# Fitting a helical minibinder to a secreted fungal protein

The binder covers a patch of β-strands and neighbouring loops on a secreted protein from Sordariomycetes. This surface mixes small alanines with polar and charged side chains, and the 63-residue binder lays its second helix across it. All structures and binding effects described here come from prediction, with none measured in a laboratory.

Target sequence: MHLSHVLPLFAGLAAALPTEVEPVVSREYLAAAPSGHEVQITGIAFAGSGCPANSVSGQLSTDLTTITLLYTSFVAESGAGQPSSNQRKNCQLNVKLKYPAGWQFSIFKADYRGYANIARGDTGTCKATYYFSGDSKQISSTLTIKGPYDDNYLKTDQFGVESTVWSPCGLEGLLNINSEVRVSPANSQSKSQLTVRTLGNMTLQWQNCGSDGSSGQPQWPINPDPVVLEPTEPAPEYPEDETPGDLPPLEPETGV

Starting binder: MKIKDQNLKTIEEYNKFHKEYEKEFLKENGVDEGEDVSPEIYDEWFDVEIELWREFIELLAKQ

The predicted pose of the binder on its target:
């Protein structure tokens, strides 16, 4: 290693950069997000007609940074013999997040997956509303499915920094997500169904905040790689020289 | 009947309170026990339910 002395001593590029900053060396600083181990989910609560007791399973990752919820009862439906109360279901989720002073976060992305069978003339609606406890501001994202439709669906919510709600500036945020499915039948006998099976792949975005009123203003570059809230997956054991980047499971399907 | 007067500390306690609150709401809106709830009345209930949740979570956070 010998020749890294390239100087070594410092970056003689003073002409291009403010000399005192030696800033180029801190890639993590330029990512403009707290380090992952400084961010932890410390509490989760939920309730609603779409998530009654014993109908939700999920995992909080071992590093406490991600959650995925799986629902067995989050079903809106209409049709003969169905009470009107079954046409709309919701689940209110609260996620308590701990993070460093000088930071605030928002939801950037979340994935809803489910099944829809919407009759001709009927409408199904999957809506998510996001807000922080103690703040009346909220944002929503709605997917509308007009029948006829009979397939799985994916609803990806995504919010830019200027069109979202932000947590308090450090040290703790209580993110609420009200998830809702609804069917709106064209007549009393029309049979439609809309479900949420999973809520996952939740990704946060971060920005600095301070006492000088710069809170809420995006800082460039802010979230080049946002923190992802995903199901617990075993970290690749030793990925450095991961033996293969090859396609190991290429043939498991279809008898190959 | 305010959620802050109930000293709720758990989701189980919230669910019990929520169930009683819904029952009273439906009764005040003329829905007999066992009667199907119209979509319009149920939509109003959801607005109330959202506020109950907001208040409960704030109580939990204050401990």
């Amino acid at each position: 290693m010998h020749l890294s002395h390239v100087l070594p001593l410092f970056a003689g590029l003073a002409a291009a950069l403010p000399t005192e900053v030696e800033p180029v060396v801190s890639r993590e600083y330029l990512a403009a997000a707290p380090s992952g181990h400084e961010v932890q989910i410390t509490g989760i609560a939920f309730a609603g007609s779409g998530c009654p007791a014993n109908s939700v399973s999920g995992q909080l990752s071992t590093d406490l940074t991600t959650i995925t919820l799986l629902y067995t009862s989050f079903v809106a439906e209409s049709g003969a013999g169905q009470p009107s109360s079954n046409q709309r279901k919701n689940c209110q989720l609260n996620v308590k997040l701990k993070y460093p002073a000088g930071w605030q976060f928002s939801i950037f992305k979340a994935d809803y997956r489910g099944y829809a069978n919407i009759a001709r003339g009927d409408t199904g609606t999957c809506k998510a509303t996001y807000y922080f406890s103690g703040d009346s501001k909220q944002i929503s994202s709605t997917l509308t499915i007009k029948g006829p439709y009979d397939d799985n669906y994916l609803k990806t919510d995504q919010f830019g920094v200027e069109s979202t709600v932000w947590s308090p500036c450090g040290l703790e945020g209580l993110l609420n997500i009200n998830s809702e499915v609804r069917v709106s039948p064209a007549n009393s006998q029309s049979k439609s169904q809309l479900t949420v099976r999973t809520l996952g792949n939740m990704t946060l975005q971060w920005q600095n905040c301070g006492s000088d009123g710069s809170s809420g203003q995006p800082q460039w570059p802010i979230n080049p790689d946002p923190v992802v809230l995903e199901p617990t997956e075993p970290a690749p054991e030793y990925p450095e020289d991961e033996t293969p980047g090859d396609l190991p499971p290429l043939e498991p399907e279809t008898g190959v | 009947m305010k959620i802050k007067d109930q000293n709720l500390k758990t989701i189980e306690e919230y669910n019990k309170f929520h169930k009683e609150y819904e029952k009273e709401f439906l009764k005040e809106n003329g829905v007999d026990e066992g009667e199907d709830v119209s979509p319009e009345i149920y939509d109003e209930w959801f607005d109330v339910e959202i506020e109950l949740w907001r208040e409960f979570i704030e109580l939990l956070a204050k401990q």

Each round changes the incumbent, the best design so far, and is compared with it.

## Round 1: E49R

Problem: What does reversing a charge on the binder's second helix do?

Solution: E49R lowers predicted affinity. Glu49 hydrogen-bonds to the target's Asn90 and, through its backbone, to Gln92. Arginine keeps the Asn90 bond and reaches the target's Ser49 but drops Gln92, while the binder's Trp53 loses Asn94 and Asn176. Those losses may outweigh the gain.

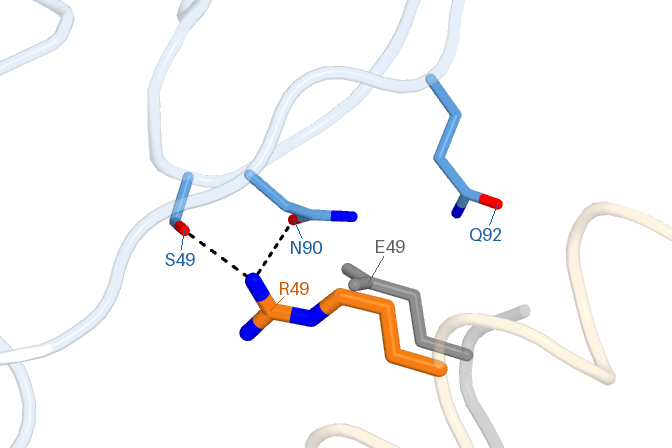
E49R beside target Ser49, Asn90 and Gln92, with the old side chain gray, the new one orange and target residues blue. Dashes in these pictures mark polar contacts in a single prediction; the description keeps to bonds found in a majority of the models.

## Round 2: P39D, D43R, E58H

Problem: How do three changes along that helix fare together?

Solution: With P39D, D43R and E58H, predicted affinity is much lower. The pose differs, and no new residue holds a steady contact. Gone are Pro39's packing on the target's Ser84, Glu58's bond to Gly134 and Asp43's salt bridges to Arg88 and Arg182. Those arginines could repel Arg43, though that change is not tested alone.

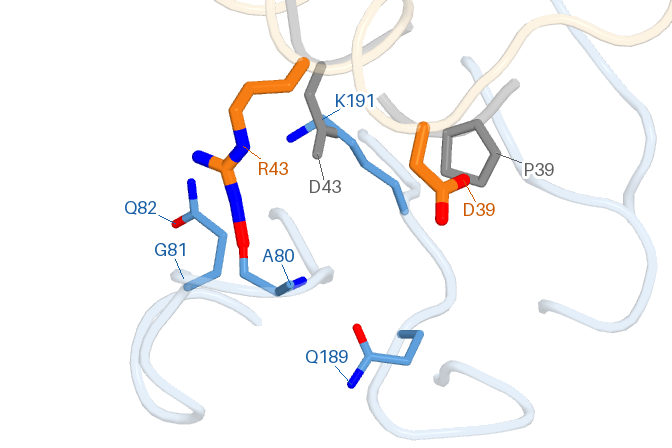
D43R and P39D, with the old binder laid onto the new pose, near target Ala80, Gly81, Gln82, Gln189 and Lys191.

## Round 3: D43E, E49M, W53Y

Problem: What follows from a longer acid, a methionine and a smaller ring?

Solution: D43E, E49M and W53Y give far lower predicted affinity. Glu43 keeps both salt bridges, but Met49 only packs against the target's Asn90. Trp53 lies on the target's Ala45, Phe46, Ala47, Gln92 and Asn94 and bonds to Asn176; tyrosine retains just Ala47 and Gln92. Positions 49 and 53 are the likelier causes.

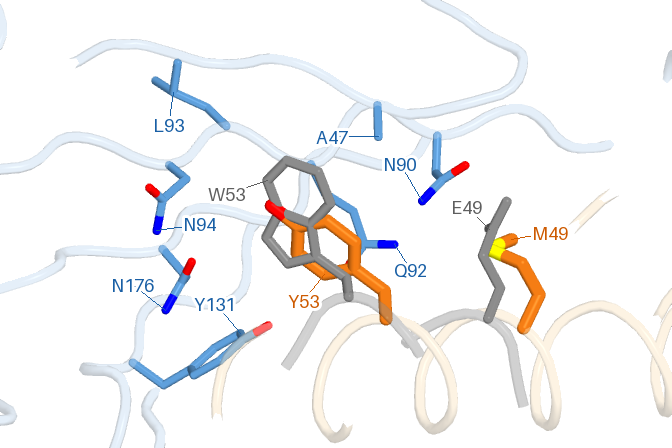
W53Y and E49M among target Ala47, Asn90, Gln92, Asn94 and Asn176.

## Round 4: D36Y, E49Q, I57N

Problem: What about a tyrosine in the binder's loop and two helical amides?

Solution: D36Y, E49Q and I57N leave predicted affinity about level, so the incumbent stays. Tyr36 gives up aspartate's bonds to the target's Ser84, Gln49 still bonds to Asn90, and Asn57 packs on Asn94 as isoleucine does. New bonds from the binder's Val37 and Tyr42 may offset the losses.

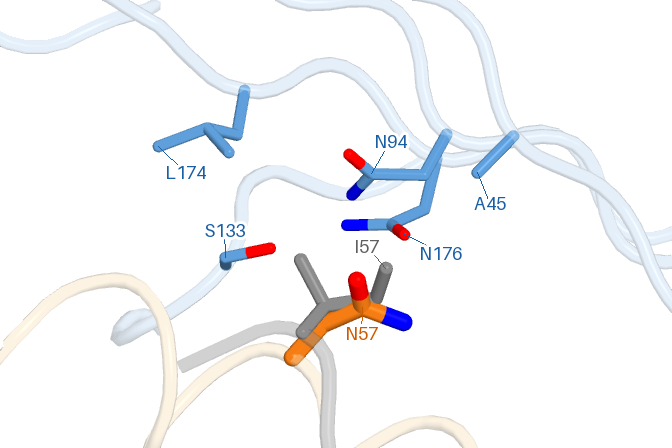
I57N near target Asn94, Ser133, Leu174 and Asn176.

## Round 5: G34N, V37Y, W53F

Problem: How do two loop changes combine with phenylalanine at 53?

Solution: Predicted affinity is much lower with G34N, V37Y and W53F. Position 34 still has no steady contact, and Tyr37 adds a backbone bond to the target's Ser84. Phe53 loses the target's Ala45, Asn94 and Asn176, and the binder's Glu49 loses its bonds. Tryptophan's breadth and ring NH probably matter, although neither replacement is tested alone.

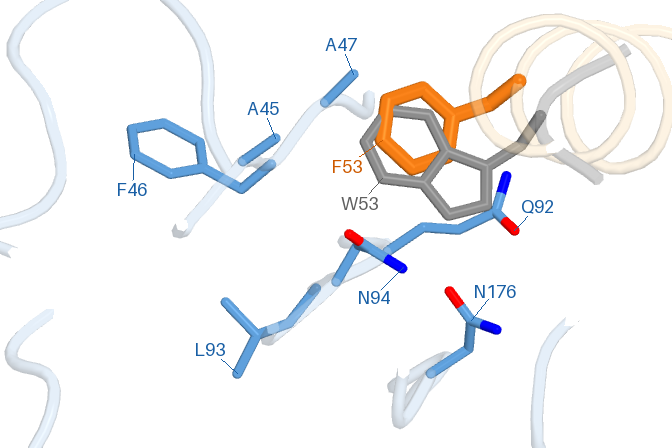
W53F against target Ala45, Phe46, Ala47, Gln92, Asn94 and Asn176.

## Round 6: Y14R, D36S, D43K

Problem: What happens when the binder gains two bases and a serine?

Solution: Y14R, D36S and D43K send predicted affinity far lower, with no reliable placement of the binder. The replaced residues contact the target's Ala47, Ser84 and arginine pair, respectively. Lys43 may be repelled by those arginines, but new contacts cannot be read.

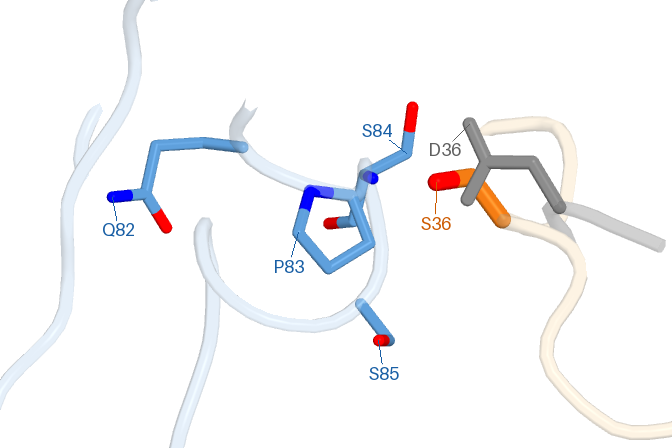
D36S, with the variant laid onto the earlier pose, beside target Gln82, Pro83, Ser84 and Ser85.

## Round 7: R54K

Problem: How does lysine compare with arginine at binder position 54?

Solution: R54K leaves predicted affinity essentially unchanged and is not kept. Lysine still rests on the target's Tyr131 but lacks arginine's bonds to the Asp135 backbone and Gln138, suggesting that these add little.

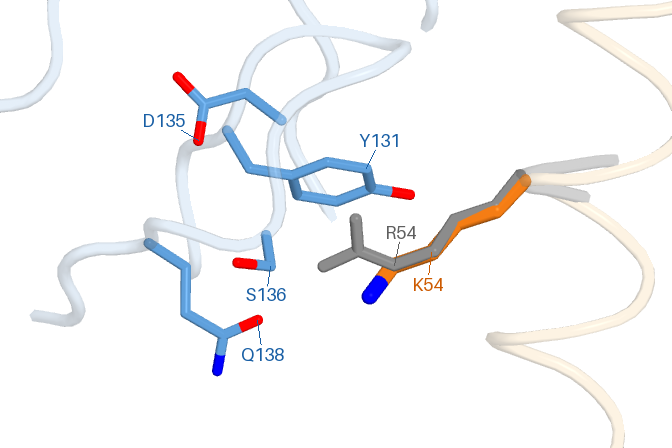
R54K with target Tyr131, Asp135, Ser136 and Gln138.

## Round 8: P39I

Problem: What does isoleucine do near the start of the second helix?

Solution: Predicted affinity is about the same with P39I, and the incumbent remains. Proline sits against the target's Ser84, whereas isoleucine only grazes Ser84, Gln87 and Arg182. These polar neighbours seem to offer a hydrocarbon little.

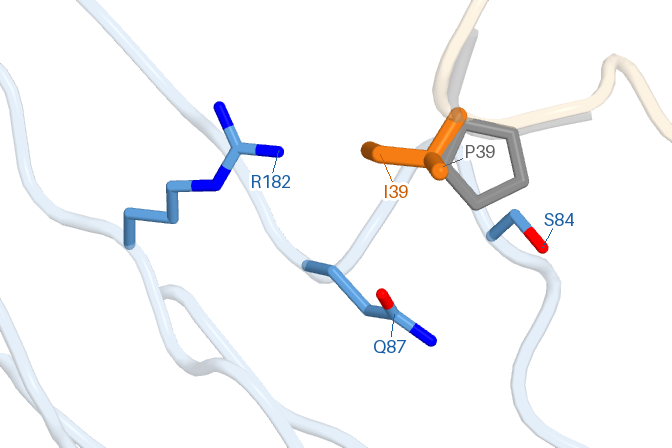
P39I near target Ser84, Gln87 and Arg182.

## Round 9: I57N

Problem: How does asparagine at 57 behave alone?

Solution: I57N makes predicted affinity much lower. It keeps isoleucine's packing on the target's Asn94 and even adds a hydrogen bond there, so the contacts do not explain the drop. Since round 4 tolerates this change, its effect apparently depends on context.

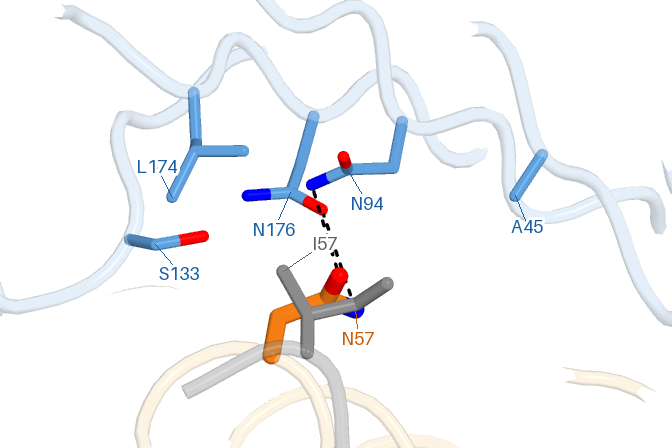
I57N beside target Ala45, Asn94, Ser133, Leu174 and Asn176.

## Round 10: D36N

Problem: What comes of neutralizing this loop aspartate?

Solution: D36N raises predicted affinity and becomes the incumbent. Position 36 trades the target's Pro83 and Ser84 for a bond to Gln87, and the pose shifts. The binder's Tyr14 now bonds to Gln92 and its Asn15 to the Gly48 backbone, while its Asp43 parts from Arg88. The benefit may come from this wider repositioning.

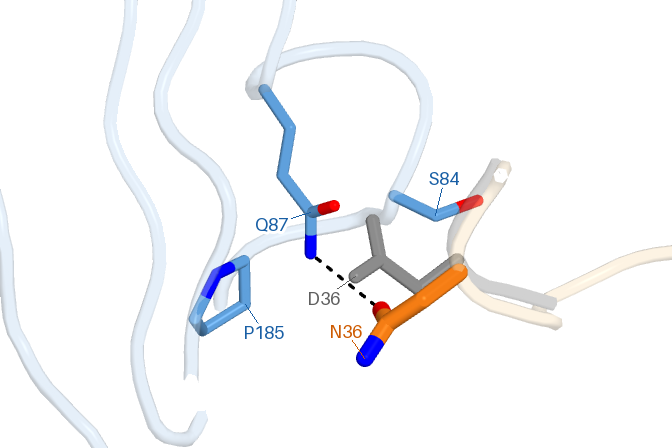
D36N, with the old binder laid onto the new pose, near target Ser84, Gln87 and Pro185.

## Round 11: I11F

Problem: How does a larger side chain sit on the first helix?

Solution: With I11F, predicted affinity is far lower. Isoleucine only brushes the target's Ala45, Phe46 and Ala47; phenylalanine packs against Ala45. The pose shifts, and the binder's Tyr14, Asn15 and Asn36 lose their new bonds, perhaps because the ring pushes the binder aside.

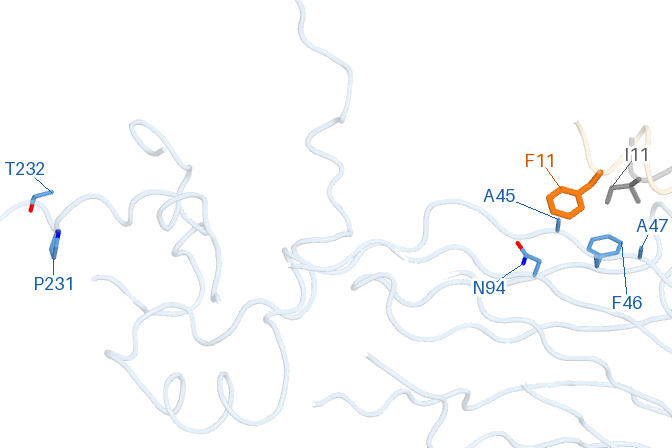
I11F by target Ala45, Phe46, Ala47 and Asn94.

## Round 12: Y14L, I57K, E58M

Problem: What results from changing both helices at once?

Solution: Y14L, I57K and E58M yield much lower predicted affinity and no trustworthy pose. Leucine cannot reproduce Tyr14's bond to the target's Gln92, lysine puts a charge where Ile57 meets Asn94, and Glu58 has no steady contact to lose. The responsible change is unknown.

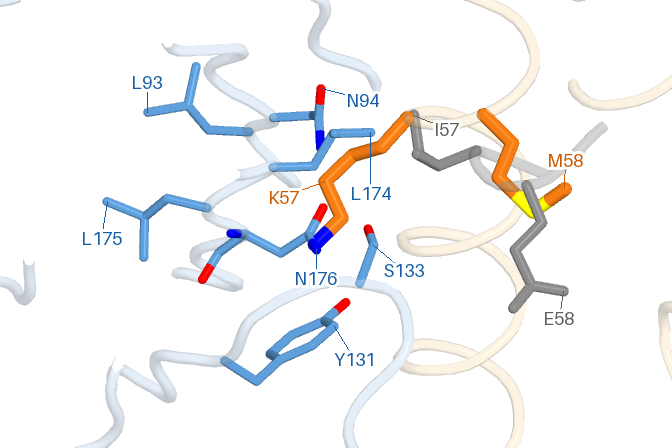
I57K and E58M, with the variant laid onto the earlier pose, near target Asn94, Tyr131, Ser133 and Leu174.

## Round 13: I11F, Y42H, E49V

Problem: How does Phe11 fare alongside histidine and valine?

Solution: Predicted affinity is far lower for I11F, Y42H and E49V. In a shifted pose, Phe11 again meets the target's Ala45, and His42 trades Arg182 for Ser85. Valine forfeits Glu49's current salt bridge to the target's Arg88 and bonds to Asn90 and Asn178. That looks costly, but I11F alone already causes a large drop.

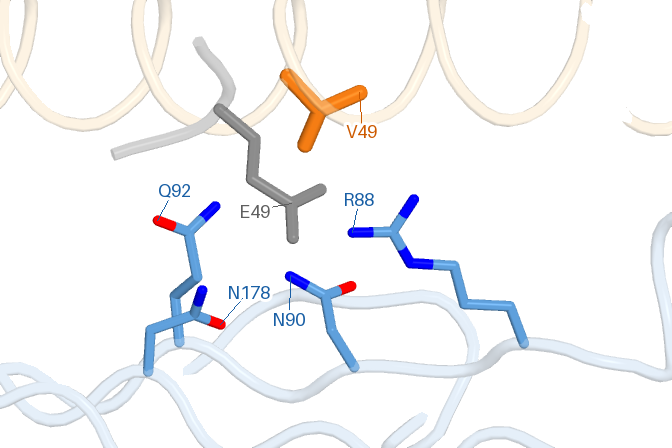
E49V with target Arg88, Asn90, Gln92 and Asn178.

## Round 14: E35I

Problem: What does a hydrophobic residue do at loop position 35?

Solution: E35I gives lower predicted affinity. Glutamate's backbone bonds to the target's Ser84, which isoleucine hardly touches, and the binder's Asn15 and Asp43 lose Gly48 and Lys127. The branched side chain may alter the loop's shape.

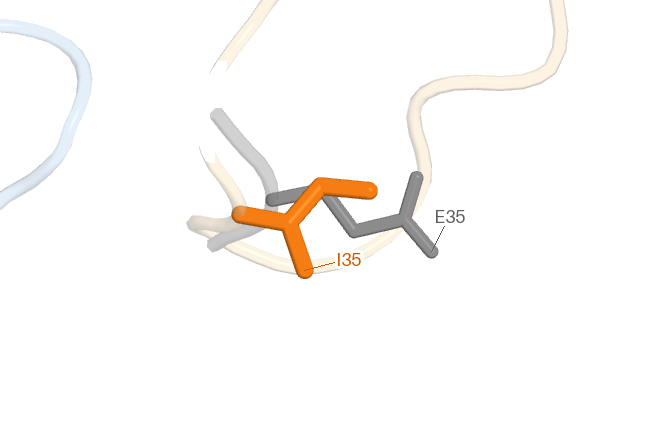
E35I, with no target residue close enough to be drawn.

## Round 15: N36L, P39D, I57E

Problem: What about a loop leucine with two helical acids?

Solution: Predicted affinity is higher with N36L, P39D and I57E, and all three are carried forward. Leu36 exchanges the bond to the target's Gln87 for packing on Pro185, Asn187 and Ser188. Where proline makes only slight contact, Asp39 forms a salt bridge to the target's Arg182 and bonds to Ser184. Glu57 replaces packing with bonds to Asn94 and Ser133. Each pairing suits its surroundings, but none can be credited separately.

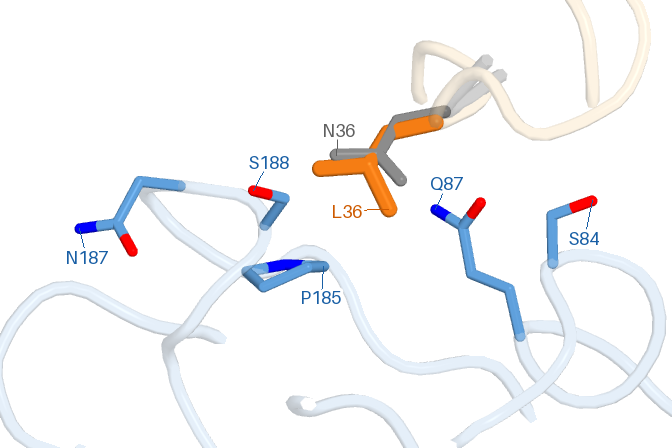
N36L near target Ser84, Gln87, Pro185, Asn187 and Ser188.

## Round 16: E35W, F46L, I50T

Problem: How do a bulkier loop residue and two smaller helical ones fare?

Solution: E35W, F46L and I50T lower predicted affinity, leaving the incumbent in place. Trp35, like glutamate here, scarcely reaches the target. Phe46 covers the target's Lys127, Thr129, Asn178 and Glu180, whereas leucine keeps only Lys127. Thr50 bonds to Asn178 but loses isoleucine's contact with Thr129. Reduced coverage of the strands is a plausible cause.

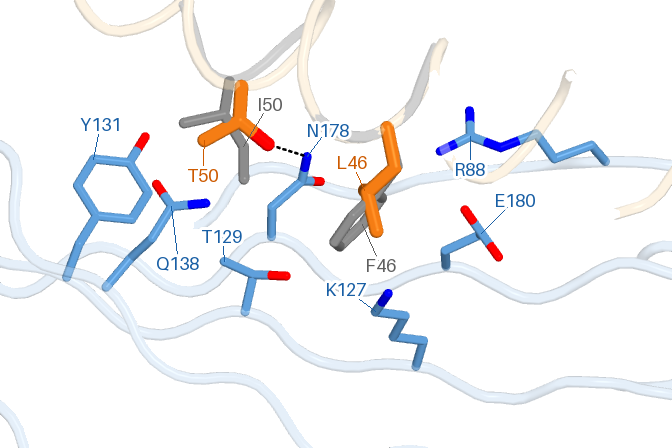
F46L and I50T over target Lys127, Thr129, Tyr131, Asn178 and Glu180.

## The final design

The best design is that of round 15, differing from the start by D36L, P39D and I57E. Its predicted affinity is much higher than the starting binder's, and its interface is modelled with confidence.

Final binder: MKIKDQNLKTIEEYNKFHKEYEKEFLKENGVDEGELVSDEIYDEWFDVEIELWREFEELLAKQ

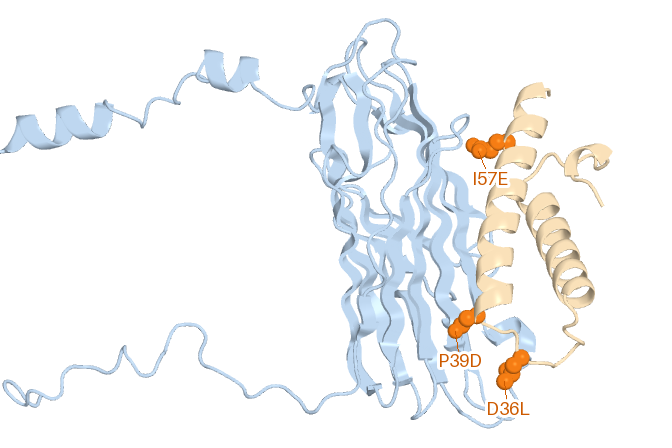
The whole final complex, with the target pale blue, the binder pale orange and side chains that differ from the start as orange spheres.

## What the target wants

The predictions favor broad hydrophobic side chains on the binder's second helix: Trp53 over the target's Ala47, Gln92 and Asn94, with Phe46 and Ile50 around Thr129. Acids suit the target's arginines, with binder Asp39 and Asp43 facing Arg182 and Glu49 facing Arg88. Leu36 against the target's Pro185 and Glu57 against Asn94 and Ser133 are favored as a set with Asp39. The binder's Ile11, Tyr14 and Asn15 rest on Ala47, while position 54 accepts arginine or lysine.

The predictions argue against arginine at 49, phenylalanine at 11, isoleucine at 35 and asparagine alone at 57. On evidence from combined changes only, they also disfavor a positive charge at 43 and smaller side chains at 46, 50 and 53.